# Side-chain requirements of a minibinder for cobalt-precorrin-8 methylmutase

A surface that mixes exposed hydrophobic groups, glycine-containing loops and charges of both signs poses a chemical problem: a binder must cover the nonpolar parts without leaving buried polar groups unpaired. Such a site on cobalt-precorrin-8 methylmutase from Methanothermobacter thermautotrophicus was the target of an 87-residue minibinder.

Target sequence: MMGASTGQGYEIARKSREIVRELISEDISSLGPAEVAIVERIVHSTADPEYARITEFSQGFVDEALRSLRSSGGILTDIEMVRAGISHPSRCYIREPAVRELAEKRDITRAAASMEYAASQGFRGIVVIGNAPTALMKVIELTLEGLMDARAVIGVPVGFVGAAESKEALRGTEIPHMITRGPKGGTPVAVAAANALIALSKDKEV

Starting binder sequence: SDDTPAESAERVAHFGALLKNEEFRREYEKSYEEGLAFDTVEQYIDYIERELAGDPALAVRLLRLLRDELGAVDPEFRAVFERRLNR

Backbone model:
């Protein structure tokens, strides 16, 4: 029962990617091939071509992210749903008992405390923020203070309260990053971006 | 966004004010920990009213807080909150 889905599904998926690329061609014209791959995966996952216009990359983001993945750098997520979608070993500390205690002690959200906790554990690598603006703000703080070695940040929290503001804060830093402008973001975007980088990390360097 | 630095700073300050309120922070935290995303401010209000159906006074307090902080920087959000609060 899988024969039609394997052969025909591949051809439909290939044509779907070509159709998507044509729809967003103007928005991606200034992007490098790796950045295009990331944007196409996001648009395909969300069915929303606006992401081609609102996705921004700092200079060197892909290079730093790939370097991290290829040198055994970790992947840290803000929530479990993001971690569960990533096709590579990754960590999420939001449910650790120590994180709940830290959040109460600091009077901050558990997502923010989970970033401080990860830093205290010596985390180094890619940080993937799919949902929580307060986690993104904490990552920025920790990284700029030298307390976290965030090699690259996928900063795509979602919503009308704090998300756009946290992404604008990240955009204003020298931390290697990608963002989606405005309120759009979320787990599907974060997972798509992370998995695109993981796939790229398995290619030979050119 | 095309905000000036002053407009961006104002939005950050209002977000900070929301997070100082423990009741708001607790509900905000639940929404993202559950992976919830809202496409519109109306959906977020619906969520708050649903989650706090057993405590309508708290729901009103949070909606007023959101009206005041988000409405300070977005007149359309303010109008939505006002309409829902007067219902």
């Amino acid at each position: 029962m899988m024969g039609a889905s394997t052969g025909q599904g591949y051809e439909i998926a290939r044509k779907s990617r070509e159709i998507v690329r044509e729809l967003i061609s103007e928005d991606i014209s200034s992007l490098g091939p790796a950045e295009v791959a990331i944007v196409e995966r996001i648009v395909h996952s969300t069915a929303d071509p606006e992401y081609a216009r609102i996705t921004e990359f700092s200079q060197g983001f892909v290079d730093e992210a790939l370097r991290s993945l290829r040198s055994s750098g970790g992947i840290l997520t803000d929530i479990e749903m993001v971690r569960a979608g990533i096709s590579h070993p990754s960590r999420c500390y939001i449910r650790e008992p120590a994180v709940r205690e830290l959040a109460e002690k600091r009077d901050i959200t558990r997502a923010a405390a989970s970033m401080e906790y990860a830093a205290s554990q010596g985390f180094r690598g890619i940080v993937v923020i799919g949902n929580a603006p307060t986690a993104l703000m904490k990552v920025i703080e920790l990284t700029l203070e030298g307390l976290m070695d965030a090699r690259a940040v996928i900063g795509v929290p979602v919503g009308f309260v704090g998300a756009a503001e946290s992404k604008e804060a990240l955009r204003g830093t020298e931390i290697p990053h990608m963002i989606t402008r405005g309120p759009k973001g979320g787990t599907p975007v974060a997972v798509a971006a992370a998995n695109a980088l993981i796939a790229l990390s398995k290619d030979k360097e050119v | 966004s095309d905000d000036t630095p002053a407009e961006s700073a104002e939005r950050v300050a209002h977000f900070g004010a929301l997070l100082k309120n423990e009741e708001f922070r607790r509900e905000y935290e639940k929404s993202y920990e559950e992976g919830l995303a809202f496409d519109t401010v109306e959906q977020y209000i619906d969520y708050i009213e649903r989650e706090l159906a057993g405590d309508p006074a708290l729901a009103v307090r949070l909606l007023r807080l959101l009206r005041d902080e988000l409405g300070a920087v977005d007149p359309e959000f303010r109008a939505v909150f006002e309409r829902r609060l007067n219902r």

All structures and binding effects were computed, and none was measured. Each candidate was made from, and compared with, the best design so far, termed the reference.

## S1N+F15H

The S1N+F15H candidate was predicted to bind far worse than the starting reference. Binder F15, in helix 1, had rested against target P133, T134, V161 and G162, whereas S1 only grazed target R171. The candidate could not be placed reliably. A polar imidazole may suit this largely nonpolar patch poorly, although neither mutation was tested alone.

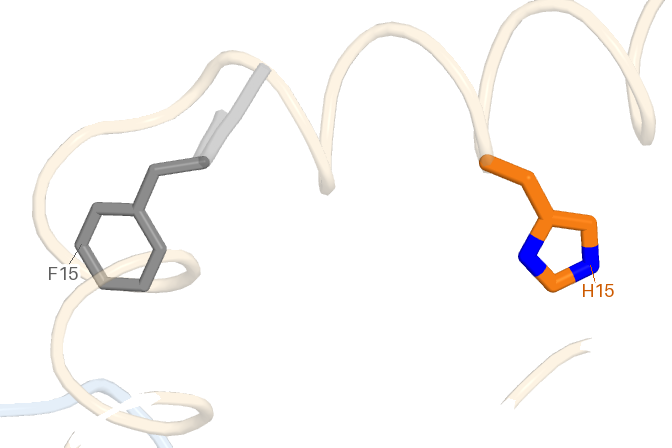
F15H, with the old binder overlaid on the new pose; close-ups show old side chains in gray, new ones in orange and any target residues in blue. These views use one predicted model apiece and draw its polar contacts as dashes; the description keeps to bonds found in a majority of the models.

## Y28T

Y28T made the modelled interaction far weaker. In helix 2, binder Y28 had covered target P133 and V161 and hydrogen-bonded to the V161 backbone. Threonine gave no dependable binding geometry, probably because it is too short to supply either the ring's packing or its distant hydroxyl.

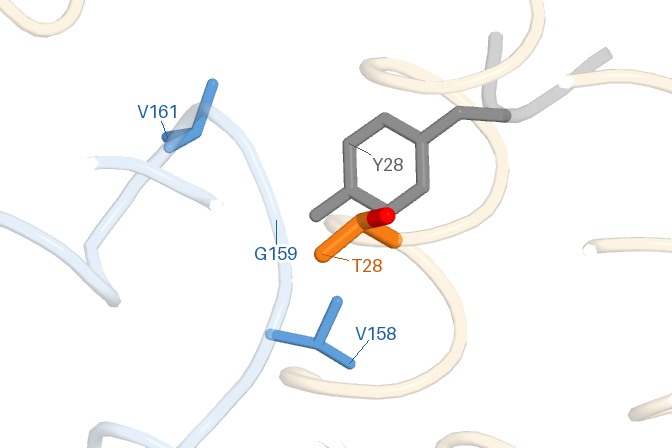
Y28T with target V158, G159 and V161, the old binder overlaid on the new pose.

## F38S+D39W

With F38S+D39W, the binder's predicted hold loosened greatly, and its placement became uncertain. Both binder loop residues had only brushed target F160, so their direct contacts did not explain so large a loss.

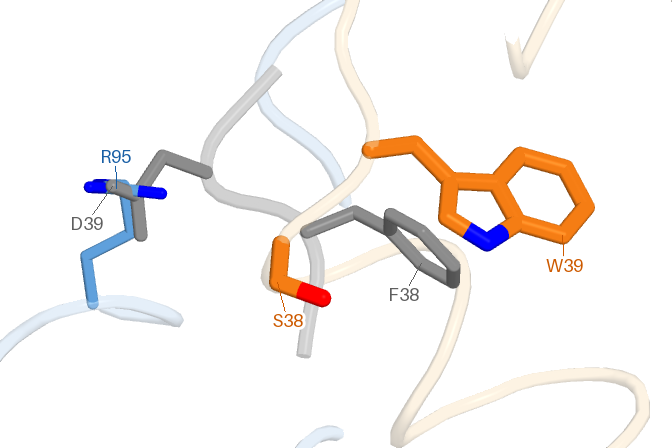
F38S+D39W with target R95, the old binder overlaid on the new pose.

## F77W

F77W left the computed affinity about the same and was not retained. Either ring, projecting from binder helix 5, lay against target F160, suggesting that extra aromatic area added little. Elsewhere, binder S1 gained contact with target E168, while binder E29 lost its salt bridge to target R110.

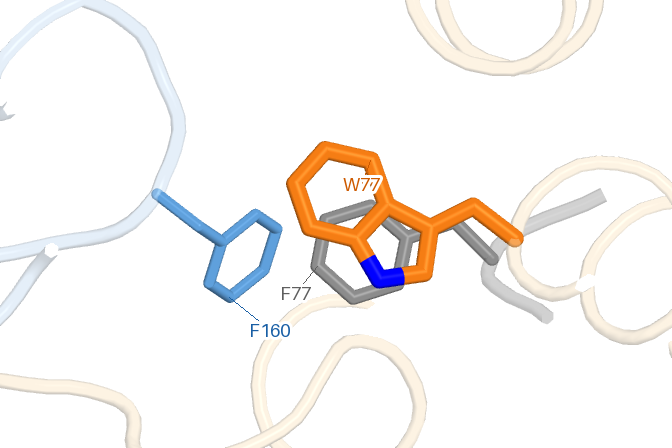
F77W beside target F160.

## L18I+E33W+D39L

Predicted binding of L18I+E33W+D39L was severely impaired. Binder E33 had contacted target I94 and paired with R110, while binder L18 and D39 skimmed target V161 and F160, respectively. No reliable complex emerged. Losing the carboxylate beside an arginine may have contributed, but the mutations were not separated.

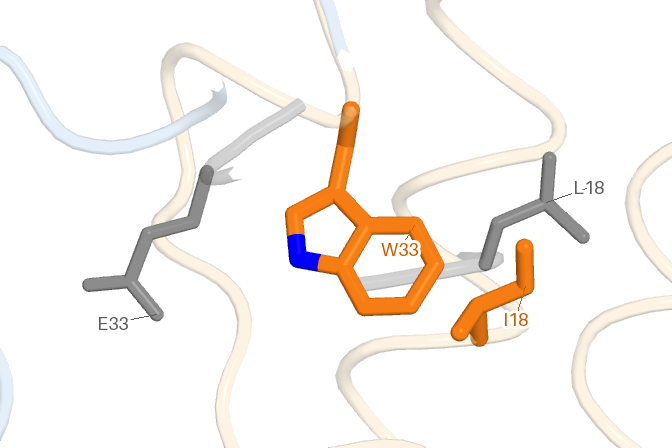
E33W and L18I, with the old binder overlaid on the new pose.

## L18I+Y28W+D39I

The L18I+Y28W+D39I candidate showed far poorer predicted binding and no well-defined pose. Of these binder positions, only 28 had made substantial contact. Tryptophan is aromatic but bulkier, and lacks the hydroxyl that reached the target V161 backbone. That was a plausible cause, though the accompanying mutations could also have mattered.

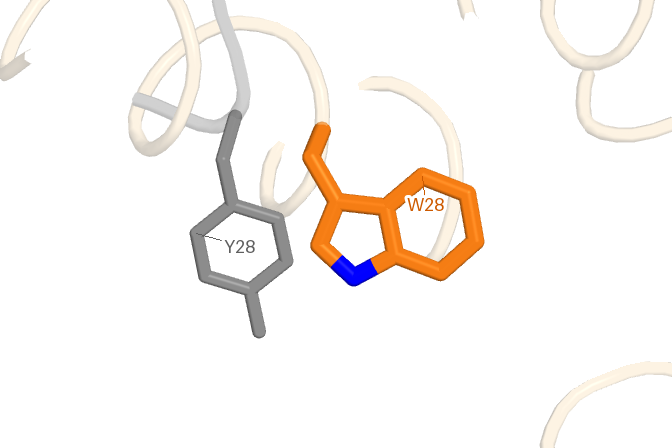
Y28W, with the old binder overlaid on the new pose.

## F38I

Modelled binding of F38I was judged roughly equivalent to the reference, which remained the starting design. Isoleucine lightly touched target V158 and G159 as well as F160. Binder D39 gained packing against target V158 and P183, perhaps offset by contacts lost at binder L19, R25 and Y28 and by binder D3 approaching the like-charged target E165.

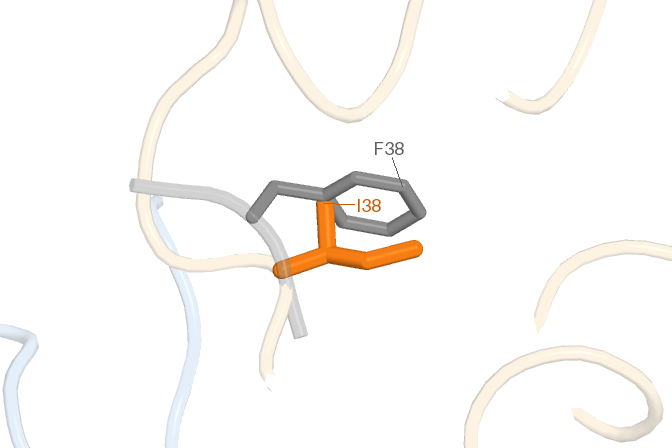
F38I in close-up.

## E33D

E33D made the predicted interaction far stronger and was carried forward. The shorter acid in helix 2 kept its salt bridge to target R110 but left target I94. Neighbouring binder Y32 exchanged contact with target A111 for P133 and V158, and gained a hydrogen bond to the V158 backbone. Shortening the acid may have let the helix seat this tyrosine better.

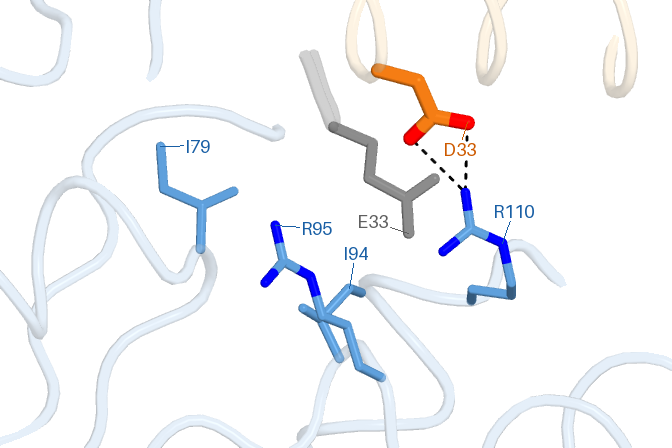
E33D with target I79, I94, R95 and R110.

## D3W

With D3W, the modelled hold tightened slightly, giving a new reference. Binder D3 had lacked a stable partner, whereas tryptophan lay across target A164, E165 and E168. Covering their aliphatic portions and removing a negative charge near glutamates could both have helped. Binder R11 also gained a salt bridge to target E165, although binder V12 lost contact there.

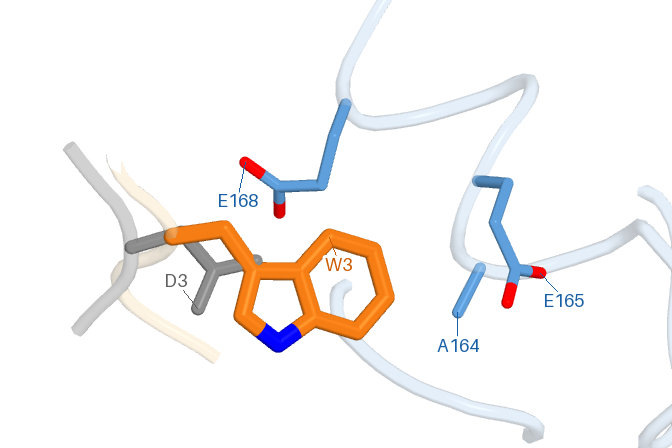
D3W with target A164, E165 and E168.

## S8T+F38I+D39T

S8T+F38I+D39T raised the predicted affinity greatly, and all three mutations were kept. Marginal contacts became definite: binder T8 met target E168, binder T39 met target P183, and binder I38 formed a backbone-to-backbone hydrogen bond with target F160. The salt bridge from binder R11 was lost. F38I alone had been neutral in the starting design, so the gain probably depended on its companions or the altered background.

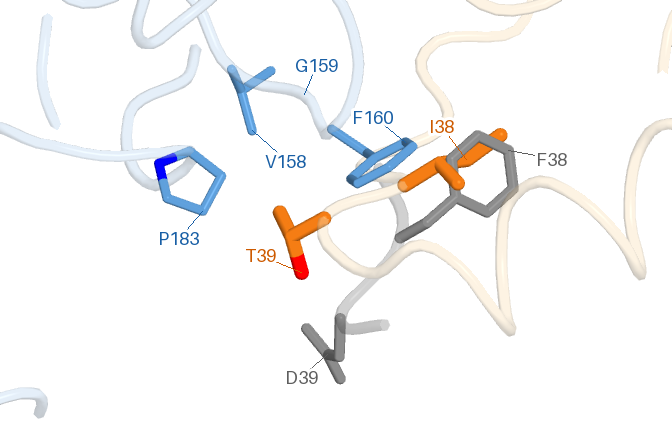
D39T and F38I with target V158, G159, F160 and P183, the old binder overlaid on the new pose.

## V12H

Computed binding of V12H was impaired. Valine in binder helix 1 had contacted target E165; histidine added target M137 and A169 and a hydrogen bond to the E165 backbone. However, binder T8, F15 and R25 lost contact with target E168, T134 and I108, respectively. The ring may have been accommodated at the expense of packing elsewhere.

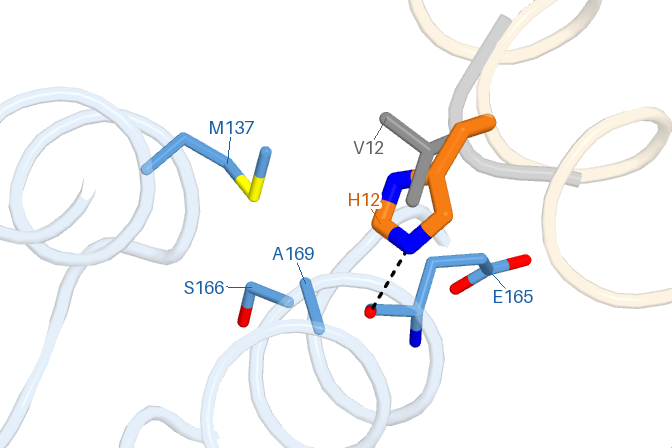
V12H with target M137, E165, S166 and A169.

## S1M+F77N

The S1M+F77N candidate showed slightly better predicted binding and became the reference. Binder S1 had contacted only target E168, whereas methionine also reached A164 and G182 and hydrogen-bonded through its backbone to R181. Binder N77 preserved the contact with target F160. The longer terminal side chain was a plausible, though not isolated, source of the gain.

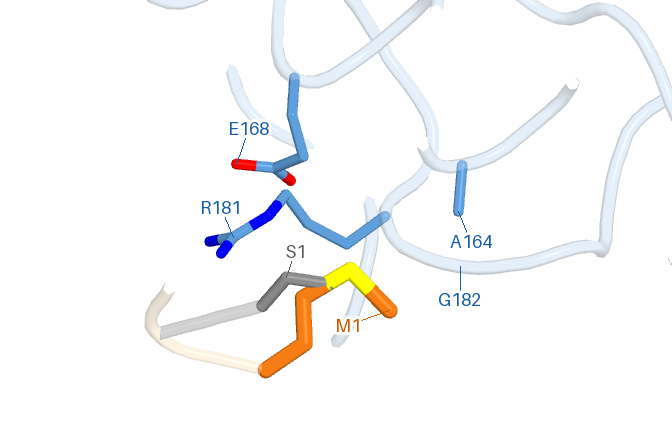
S1M with target A164, E168, R181 and G182.

## E29N+A37F

E29N+A37F was predicted to bind worse than the reference. Binder E29 had engaged target R110 through packing, a salt bridge and a hydrogen bond to its backbone; the shorter, neutral asparagine retained only target T109. Binder F37 met target V158 more fully than alanine had. The lost arginine interactions may have outweighed this, unless the added bulk was itself unfavorable.

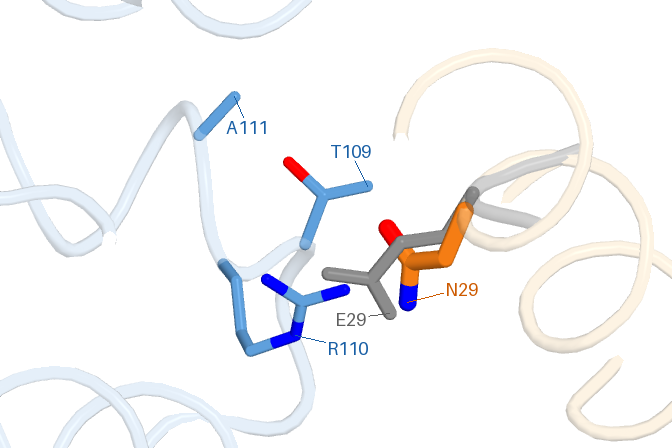
E29N with target T109, R110 and A111.

## W3K+Y32F

W3K+Y32F made the modelled interaction weaker. Binder K3 kept none of the tryptophan's contacts, despite a charge complementary to target E165 and E168. Binder F32 stayed against target N131, A132 and P133 but lost its packing against V158 and the hydrogen bonds to N131 and V158. Either mutation could have accounted for the decline.

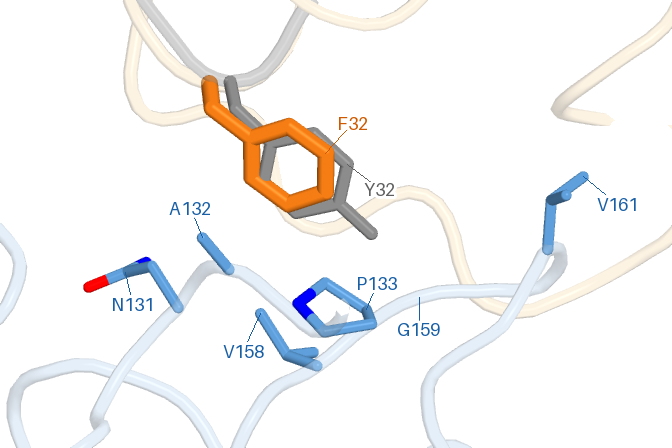
Y32F with target N131, A132, P133, V158, G159 and V161.

## Y32S+F81S

With Y32S+F81S, the expected hold loosened greatly. Binder S32 retained only the main-chain hydrogen bond to target N131, and binder position 81 lost its slight contact with target F160. Binder Y28 and Y44 also lost packing against target V161. Removing the tyrosine ring probably left a gap, while F81S may have disturbed the binder's own packing.

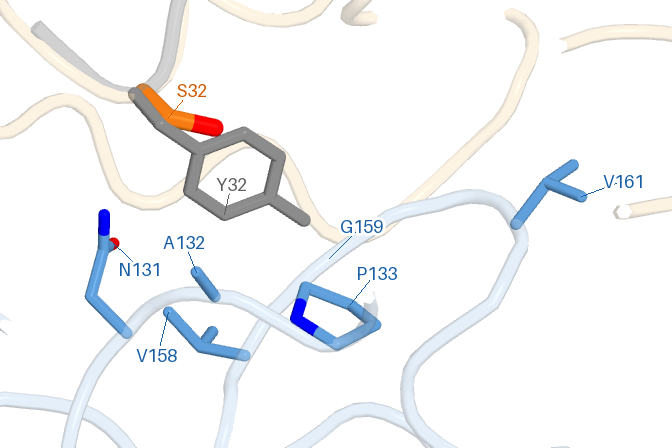
Y32S with target N131, A132, P133, V158, G159 and V161.

## R11D

R11D lowered the predicted affinity sharply and left the binding mode unresolved. Binder R11, in helix 1, had made only glancing contact with target E165 in the reference. Lost packing therefore explained little, and repulsion between the new aspartate and this acidic target helix was a more likely cause.

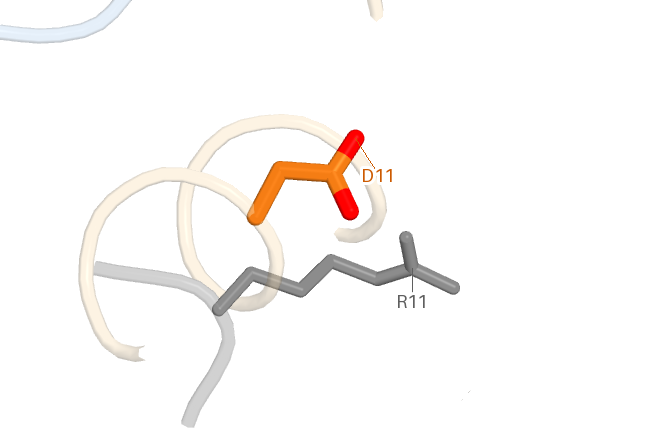
R11D, with the old binder overlaid on the new pose.

## Y32F+T39Y+T40V

Modelled binding of Y32F+T39Y+T40V was severely impaired, with no trustworthy placement. The binder lost the hydroxyl directed at target V158, gained bulk where T39 had met target P183, and lost a polar group near target F160. The decline exceeded that of W3K+Y32F, suggesting that the loop mutations contributed.

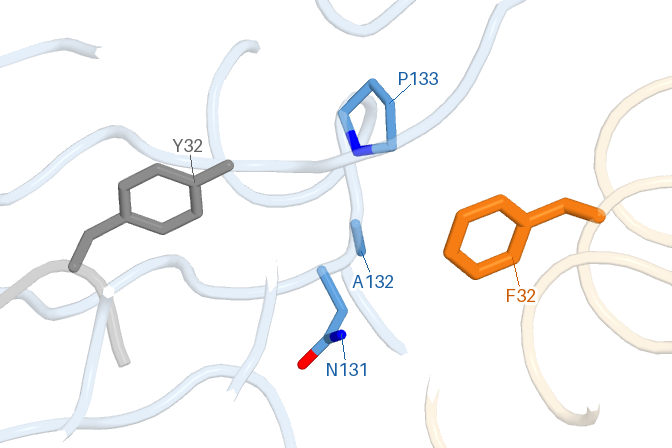
Y32F with target N131, A132 and P133, the old binder overlaid on the new pose.

## Y32P+Y44W

The Y32P+Y44W candidate showed far poorer computed binding. Binder W44, in helix 3, contacted target F160 and V161 as tyrosine had, but binder P32 kept only the backbone hydrogen bond to target N131. Proline was the likelier cause, since it removed the aromatic packing and could have strained helix 2.

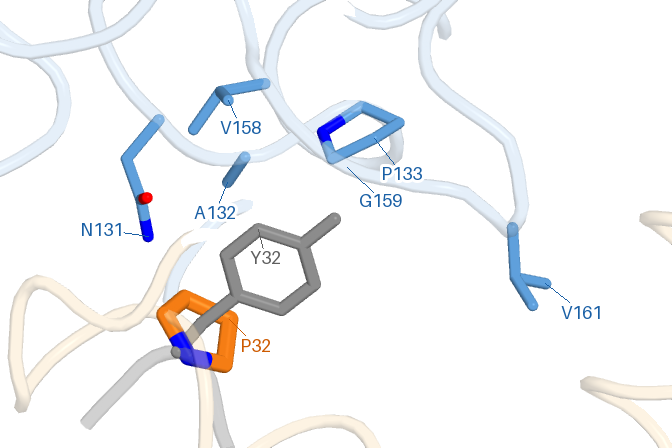
Y32P with target N131, A132, P133, V158, G159 and V161.

## V12L+V41A

Predicted binding of V12L+V41A was judged about equivalent, and the reference was kept. Binder L12 reached target M137 in addition to E165, while binder A41 still contacted target F160. Both positions appeared to tolerate aliphatic changes, although opposing effects could have cancelled.

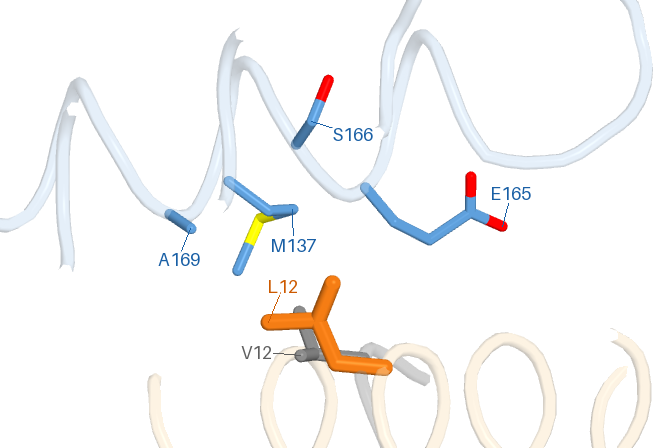
V12L with target M137, E165, S166 and A169.

## Final design and preferences of the site

The best design carried S1M+D3W+S8T+E33D+F38I+D39T+F77N. It was predicted to bind far better than the start, with a confidently modelled interface.

Final binder sequence: MDWTPAETAERVAHFGALLKNEEFRREYEKSYDEGLAITTVEQYIDYIERELAGDPALAVRLLRLLRDELGAVDPENRAVFERRLNR

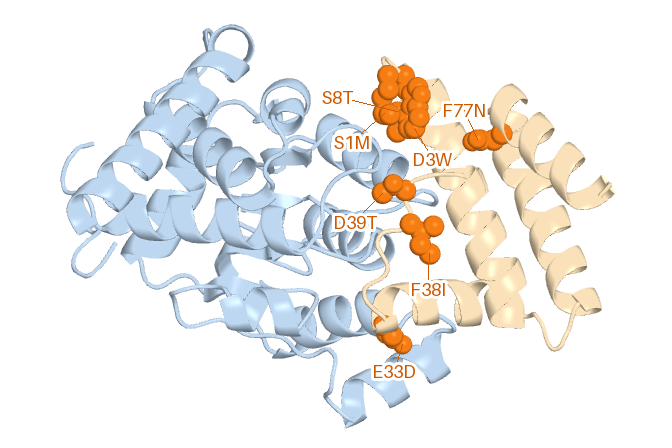
The final complex, with the target in pale blue, the binder in pale orange and side chains differing from the start as orange spheres.

The predictions favored an aromatic centre of binder F15, Y28 and Y32 over the target surface around P133 and V161, with both tyrosines hydrogen-bonding to target backbone. Beside it, they favored complementary charges: binder R25 against target D107, and binder E29 and the short acid D33 against target R110.

At the periphery, they favored tryptophan at binder position 3 and, as parts of combined changes, M1, T8, I38 and T39. Binder positions 41, 44, 70 and 77 surrounded target F160, and position 77 did not appear to need a ring.

The predictions disfavored an acid at binder position 11, histidine at 12 and threonine at 28. Candidates that replaced a central aromatic, removed an acid facing target R110 or put a large ring at binder position 39 also fared poorly, although most carried several mutations. Added contacts at one position were no assurance of stronger predicted binding when packing elsewhere was lost.